Mutating a minibinder against a bacterial aromatic-ring-hydroxylating dioxygenase

The target is a bacterial aromatic-ring-hydroxylating dioxygenase.

Target sequence: MDALKSVTHDIYHEIEQTIYREARLICEENLREWIDTLIDKDILYQAVNRQLRFRKDNRYTGKDSTYSLNENYYYLEMRVRQSESPMQWTADPREIVRHFINNMEVYEGEKPGEYRVFTNCLVVRNRRIYEEMTYSYSRKDIWRRDGNGQLRLLHRLCDIDERFVTGKNLNFML

Starting binder sequence: GMLDYARMQLEQREKLARFYREQLRKDPSFTPRDVMRLFFKEVREFMEEHGEKVDPEEERRFMEEVLAEFEEQLKQL

Here is the predicted structure of the unmutated complex.
């Protein structure tokens, strides 16, 4: 593993703005724009959960008990398509999800145009007046420029701090 | 596979329950199975758009499994 090499201020700022834009798109439930403009076709989107690390019960596939999410582009698009379904449009529209992204570190990646990015994310989810869920996780990202120079997420590993999932769903990771 | 898609999301099932209740207010003959038919139609369409074959026997089997889980969730909500 190569030593971590810092990036220029301009690159740091560009990545910071990109990640804040990602957070805004997710908050606005504009997942179509998120996947179309910020996600690399070779994406690997992963999440681990402390609850899953202490249990062998994997309700999603049964073959990889260490991940609560382990998605390529096909499966991420499937999740985006599900979010666009008319069946989901009848859900209570008062659910609000807010991502706060902090503690950003950016380093050069192994290849030109690739960057390693570390952040912490605090998520506040409100459903109606009486239901609030708050959790945090760390992110280890690889961002890569596409053929047009646009930064796209190539790899994300989320390490969820929550010992027990008190929320009712795993799709909050999107 | 299709089973992975269908079981991917716990929040998805809560939203399907709300959808079911909304439709039931409009049409008292609407059933949990009708919800599952619509859901699996979307799954099948997505898979076919991406060049995947959908085996009708597997789809029916998975739908029955998911329907049973959905009906149990409705009793709890």
């Amino acid at each position: 593993m190569d030593a971590l090499k810092s990036v220029t201020h301009d690159i740091y700022h560009e990545i910071e703005q990109t990640i804040y834009r990602e957070a805004r798109l997710i908050c606005e439930e504009n997942l179509r724009e998120w996947i179309d403009t910020l996600i690399d076709k070779d994406i690997l989107y992963q999440a681990v959960n402390r609850q899953l690390r202490f249990r062998k019960d994997n309700r999603y596939t049964g073959k990889d008990s260490t991940y609560s999410l382990n998605e390529n582009y096909y499966y991420l698009e499937m999740r985006v398509r599900q979010s666009e379904s008319p069946m989901q449009w009848t859900a209570d529209p008062r659910e609000i999800v807010r991502h706060f992204i902090n503690n950003m570190e950016v380093y050069e990646g192994e290849k030109p145009g690739e960057y390693r990015v570390f952040t912490n994310c605090l998520v506040v989810r409100n459903r109606r007046i009486y239901e609030e869920m708050t959790y945090s996780y760390s992110r280890k990202d690889i961002w890569r420029r596409d053929g047009n120079g646009q930064l796209r997420l190539l790899h994300r590993l989320c390490d969820i701090d929550e010992r027990f999932v008190t929320g009712k769903n795993l799709n909050f990771m999107l | 596979g299709m089973l992975d898609y269908a079981r991917m999301q716990l929040e998805q099932r809560e939203k399907l329950a709300r959808f079911y209740r909304e439709q039931l207010r409009k049409d008292p003959s609407f059933t949990p199975r009708d919800v599952m038919r619509l859901f699996f139609k979307e799954v099948r369409e997505f898979m076919e758009e991406h060049g995947e074959k959908v085996d009708p026997e597997e789809e029916r089997r998975f739908m029955e499994e998911v329907l049973a889980e959905f009906e149990e969730q409705l009793k709890q909500l």

All structures and binding effects described here come from computation rather than experiment.

Each design is built on and compared with the reference, meaning the best design so far, initially the starting binder. The first mutation is D to E at position 4, in helix 1, where the aspartate has no lasting contact with the target. The change is predicted to be tolerated. The glutamate finds no steady partner either, which probably explains the similar ranking, and the reference keeps D4.

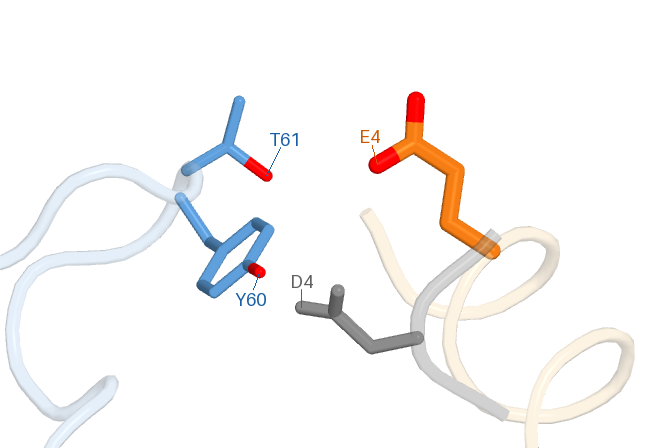
D to E at position 4 with target Y60 and T61; close-ups show the old side chain in gray, the new one in orange and target residues in blue. Only one of the repeated predictions is pictured each time, with dashes for its possible hydrogen bonds; only those that persist from model to model count as bonds in the text.

Next comes L to A at position 16, in helix 2, where the leucine rests against target M87. The design ranks worse, so L16 stays. No reliable bound arrangement emerges, but alanine is plausibly too small to cover the hydrophobic methionine.

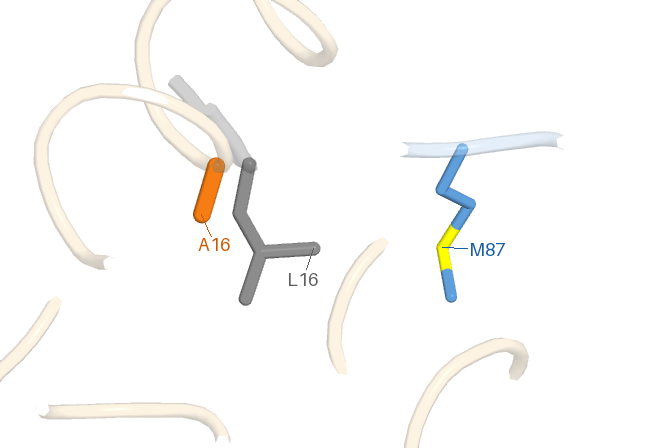
L to A at position 16, with target M87.

F to K at position 39 is paired with E to D at position 52. Binder F39, in helix 3, contacts target M87, while the loop residue E52 touches and hydrogen-bonds to target Y74. The ranking is essentially unchanged, and neither mutation is kept. Lysine still contacts M87, presumably through its hydrocarbon stem, and aspartate preserves the hydrogen bond, which may be enough.

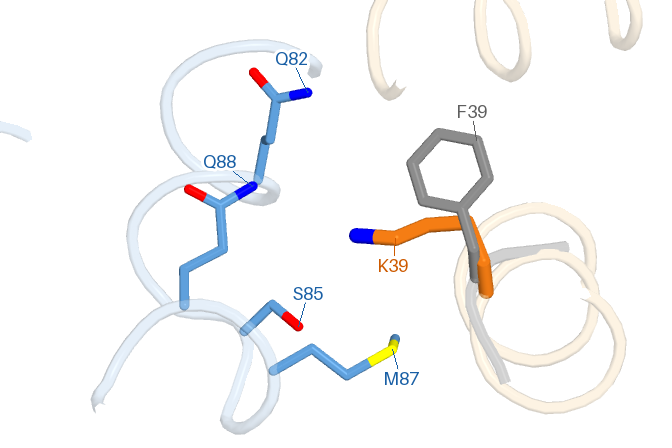
F to K at position 39, with target Q82, S85, M87 and Q88.

Another design combines Y to M at position 5 with E to W at position 49. In helix 1, Y5 lies against target M78 and Q82; in helix 3, E49 forms a salt bridge with target R81. The pair is predicted to be severely damaging and is dropped. The binder cannot be placed with confidence. Removing a charge partner of R81 is one possible cause, but either mutation could be responsible.

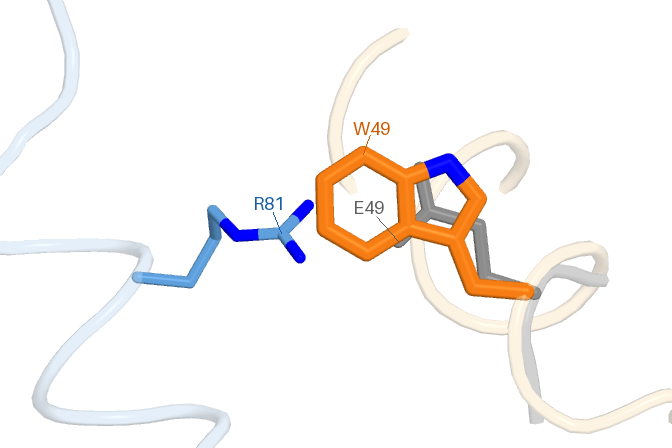
E to W at position 49, overlaid on the reference pose, with target R81.

Within helix 1, Y to L at position 5 is tried with Q to I at position 9. The tyrosine contacts target M78 and Q82, whereas the glutamine only grazes Q82. The modelled interaction gets stronger, and both mutations enter the reference. L5 nestles against target Y74, Y75 and M78, and I9 covers M78 and Q82. Nonpolar side chains seem to suit this largely hydrophobic face of the target helix, though their contributions cannot be separated.

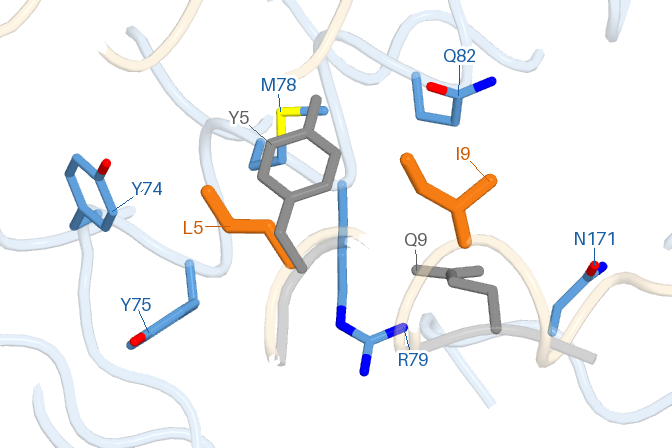
Y to L at position 5 and Q to I at position 9, with target Y74, Y75, M78 and Q82.

In helix 3, E to N at position 42 replaces a glutamate that hydrogen-bonds to target S85 and touches M87. The design is about level by the score, so E42 remains. Asparagine instead leans on target R81 and hydrogen-bonds to it, apparently an even exchange of polar contacts.

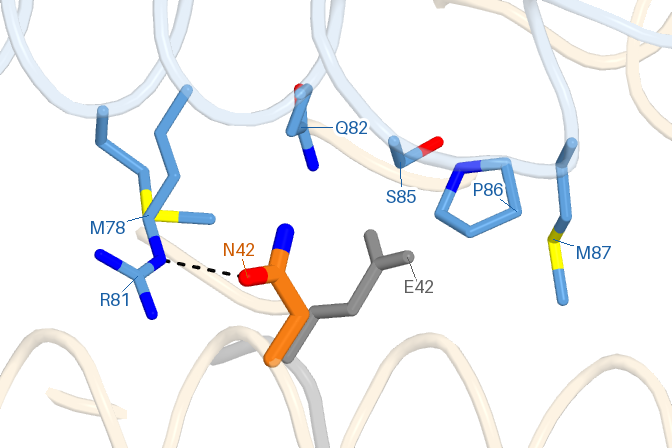
E to N at position 42, with target R81, S85 and M87.

The same helix then receives F to Y at position 39 and F to M at position 46. F39 touches target M87, and F46 spans target Y74, E77, M78 and R81. This design is inferior by the score and is set aside. Tyrosine adds a hydrogen bond to target Q82, but methionine no longer reaches Y74 or E77, and binder I9 loses Q82. The lost packing may outweigh the new bond.

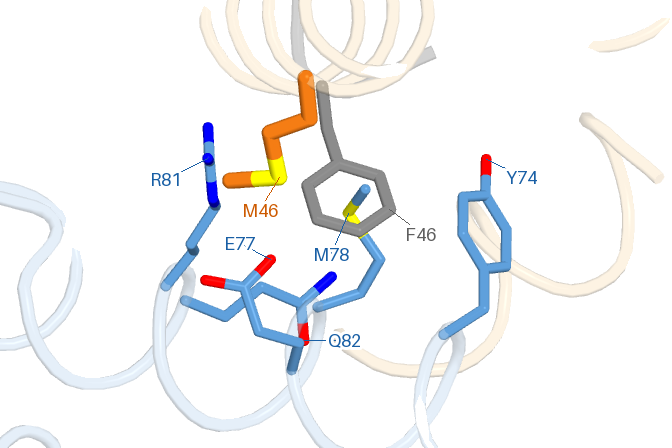
F to M at position 46, with target Y74, E77, M78 and R81.

I to W at position 9 enlarges a side chain that sits on target M78 and Q82. The mutation is predicted to be advantageous and joins the reference. Tryptophan keeps both contacts and extends to target S85 and M87, so its broad ring probably helps by spanning the surface between the two methionines. The backbone of binder M8 now hydrogen-bonds to Q82. Binder E42 leaves S85 and M87 for a salt bridge with target R81, which binder E45 also engages.

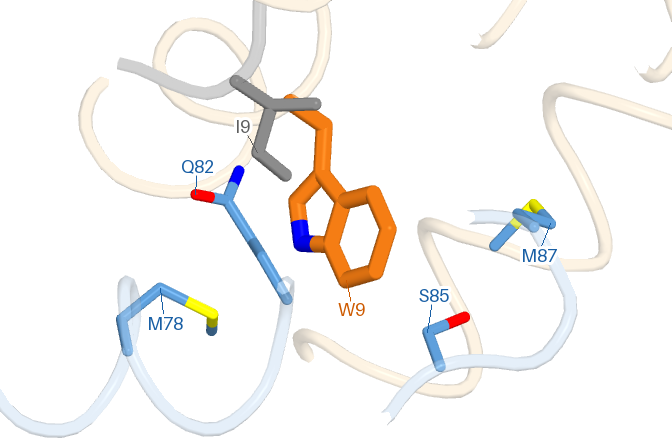
I to W at position 9, with target M78, Q82, S85 and M87.

L to H at position 5 alters the residue lying against target Y74, Y75 and M78. The modelled interaction gets weaker, and L5 is retained. Histidine makes no persistent contact, and binder M8 and W9 both lose interactions with target Q82. The more polar ring is probably a poor match for this hydrophobic patch.

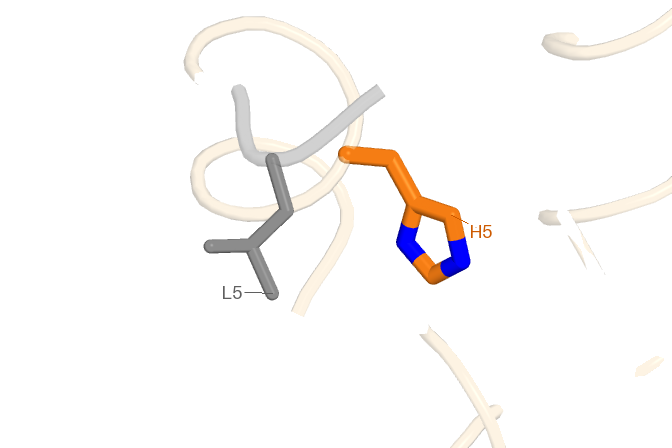
L to H at position 5, with the old binder overlaid on the new pose and no target residue near enough to draw.

Q to N at position 12 is combined with E to D at position 42. Binder Q12, in a loop, only brushes target Q82, Q88, K168 and N169, while E42 forms a salt bridge with target R81. The design ranks far worse, and the reference stands. Both side chains become one carbon shorter, but the predicted complex is too uncertain to show which change matters or why.

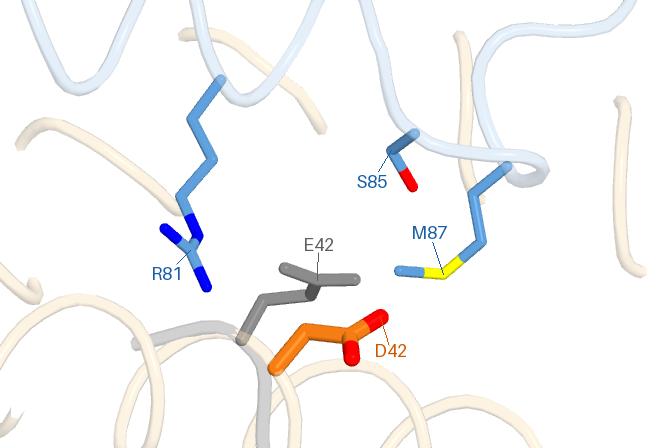
E to D at position 42, overlaid on the reference pose, with target R81, S85 and M87.

R to K at position 18 comes with E to S at position 52. R18, in helix 2, forms a salt bridge with target D92 and lies near the target's positive R127 and R128, while E52 touches and hydrogen-bonds to target Y74. The pair ranks worse and is discarded. Lysine keeps the arginine's contacts, but serine loses Y74, and binder E42 and E45 lose their bridges to target R81. The short serine is a plausible cause, although it is not tested alone.

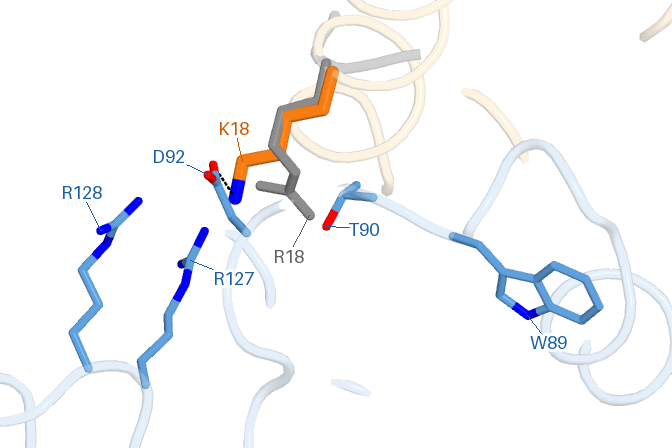
R to K at position 18, with target D92, R127 and R128.

D to E at position 4 is now paired with E to D at position 42. Binder D4 skims target Y75, and E42 bridges to target R81. The combination is predicted to be damaging and is not kept. E4 touches and hydrogen-bonds to Y75, and D42 retains the salt bridge, so the contacts do not explain the result. Suspicion falls on D42, since E4 alone is tolerated in the starting binder and both designs carrying D42 rank worse.

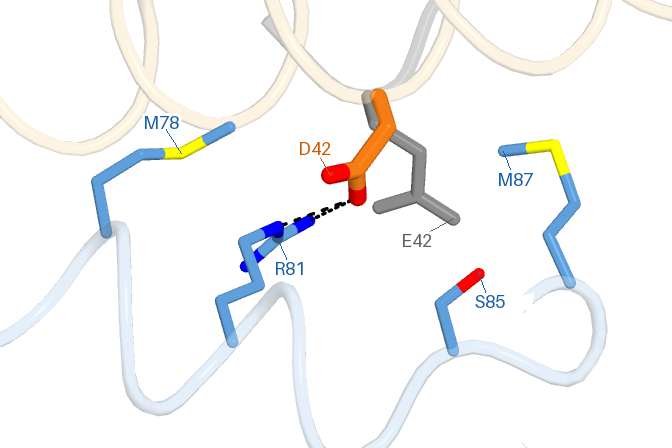
E to D at position 42, with target M78, R81, S85 and M87.

Helix 2 takes E to V at position 14 and L to F at position 16. The glutamate forms a salt bridge with target R127, and the leucine now only just reaches target M87. The modelled interaction gets much weaker, so both mutations are dropped. Valine has no steady partner, and although phenylalanine settles on M87, binder W9 loses that residue and two bridges to target R81 disappear. Lost charge pairing and crowding around M87 may both contribute.

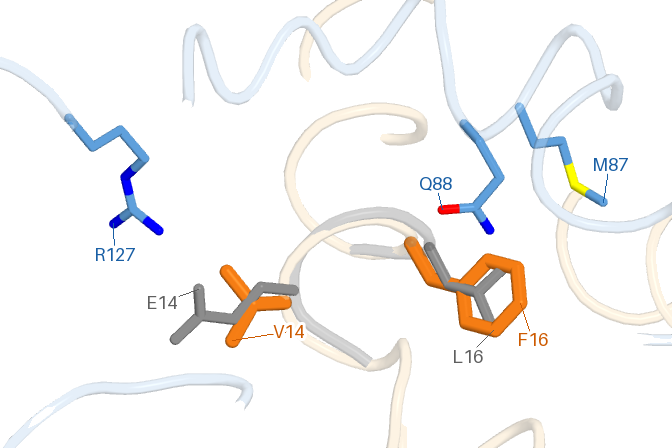
E to V at position 14 and L to F at position 16, with target M87, Q88 and R127.

E to M at position 45 and E to L at position 52 change two glutamates, the first paired with target R81 and the second hydrogen-bonded to target Y74. By the score this design is far inferior, and both glutamates stay. No dependable complex is predicted. Neither nonpolar replacement can reproduce those polar interactions, which is a likely explanation.

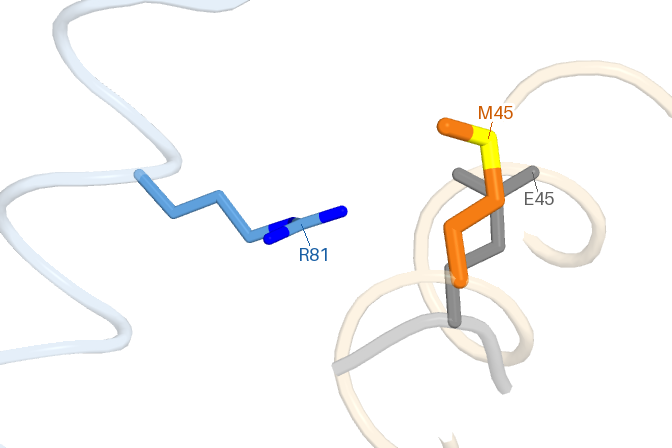
E to M at position 45, overlaid on the reference pose, with target R81.

K to L at position 15 accompanies F to M at position 46. Binder K15, in helix 2, makes only glancing contact with target M87, Q88 and W89, while F46 covers target Y74, E77, M78 and R81. The design ranks much worse and is set aside. Leucine meets target Q88, A91 and L170, but methionine again misses Y74 and E77, the binder shifts, and its L5 leaves the hydrophobic patch. Losing the aromatic anchor or adding a competing nonpolar contact could drive that shift.

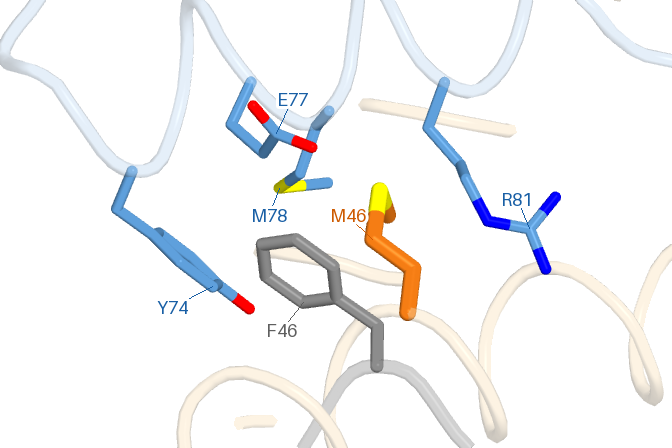
F to M at position 46, with target Y74, E77, M78 and R81.

Q to N at position 12 is next tried with K to N at position 15. Both old side chains only graze target Q88 and its surroundings. The design is superior by the score and becomes the reference. N12 hydrogen-bonds to Q88, and N15 rests against it and bonds to its backbone. Binder W9 also gains packing and a backbone hydrogen bond with Q88. Short amides appear to fit this polar site, though neither is tested alone, and the result adds to the suspicion of D42 in the earlier pairing with N12.

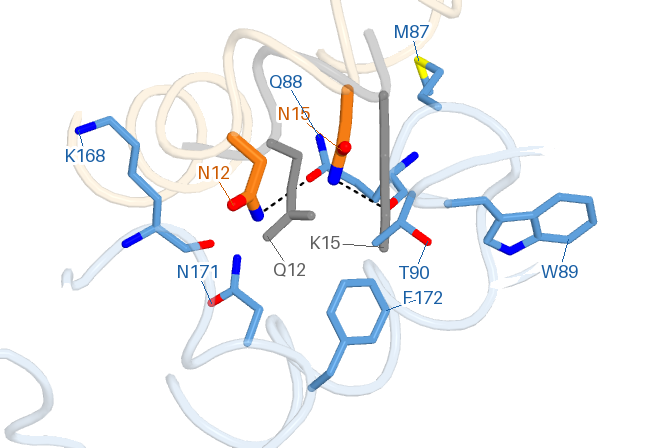
Q to N at position 12 and K to N at position 15, with target M87, Q88, W89 and K168.

F to K at position 39 is combined with F to W at position 46. The first phenylalanine touches target M87, and the second spans target Y74, E77, M78 and R81. The pair is predicted to be highly damaging and is rejected. Both new residues keep those partners, yet the binder moves, W9 loses target M78, and the hydrogen bonds around target Q88 rearrange. Since K39 is tolerated in an earlier design, the bulkier W46 may be responsible, though the background has changed.

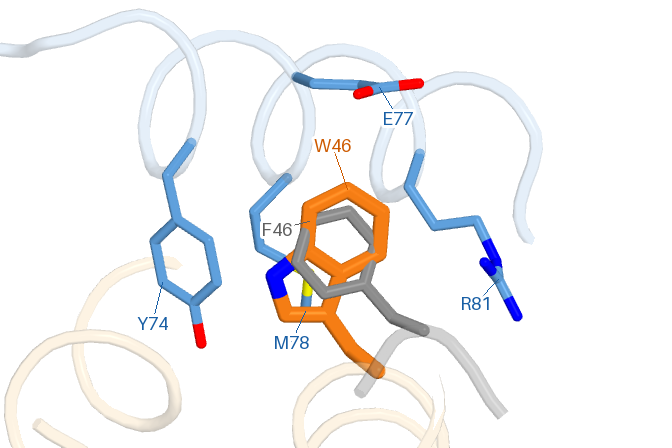
F to W at position 46, with target Y74, E77, M78 and R81.

The best design overall carries Y to L at position 5, Q to W at position 9, Q to N at position 12 and K to N at position 15. It ranks far better than the starting binder, and its interface is predicted with confidence.

Final binder sequence: GMLDLARMWLENRENLARFYREQLRKDPSFTPRDVMRLFFKEVREFMEEHGEKVDPEEERRFMEEVLAEFEEQLKQL

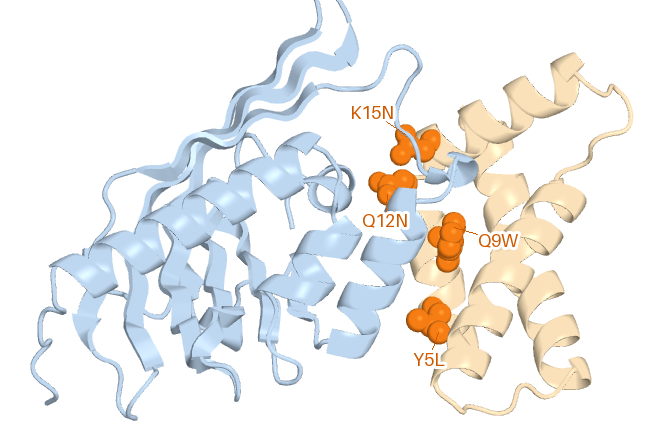
The final complex, with the target in pale blue, the binder in pale orange and side chains that differ from the start as orange spheres.

The predictions favor a binder that covers the target's Y74, Y75, M78 and M87 with hydrophobic side chains: leucine at position 5, tryptophan at 9, phenylalanine at 46 and leucine at 16, with binder F19, L38 and F39 also surrounding M87. Around that core they favor asparagines at 12 and 15 for target Q88, glutamates at 42, 45 and 49 for target R81, and an acidic residue at 52 that hydrogen-bonds to target Y74.

They disfavor histidine at 5 and alanine at 16. With less certainty, because these mutations come in pairs, they also argue against methionine or tryptophan at 46, aspartate at 42, phenylalanine at 16, and removing the acidic side chains at 14, 45, 49 or 52.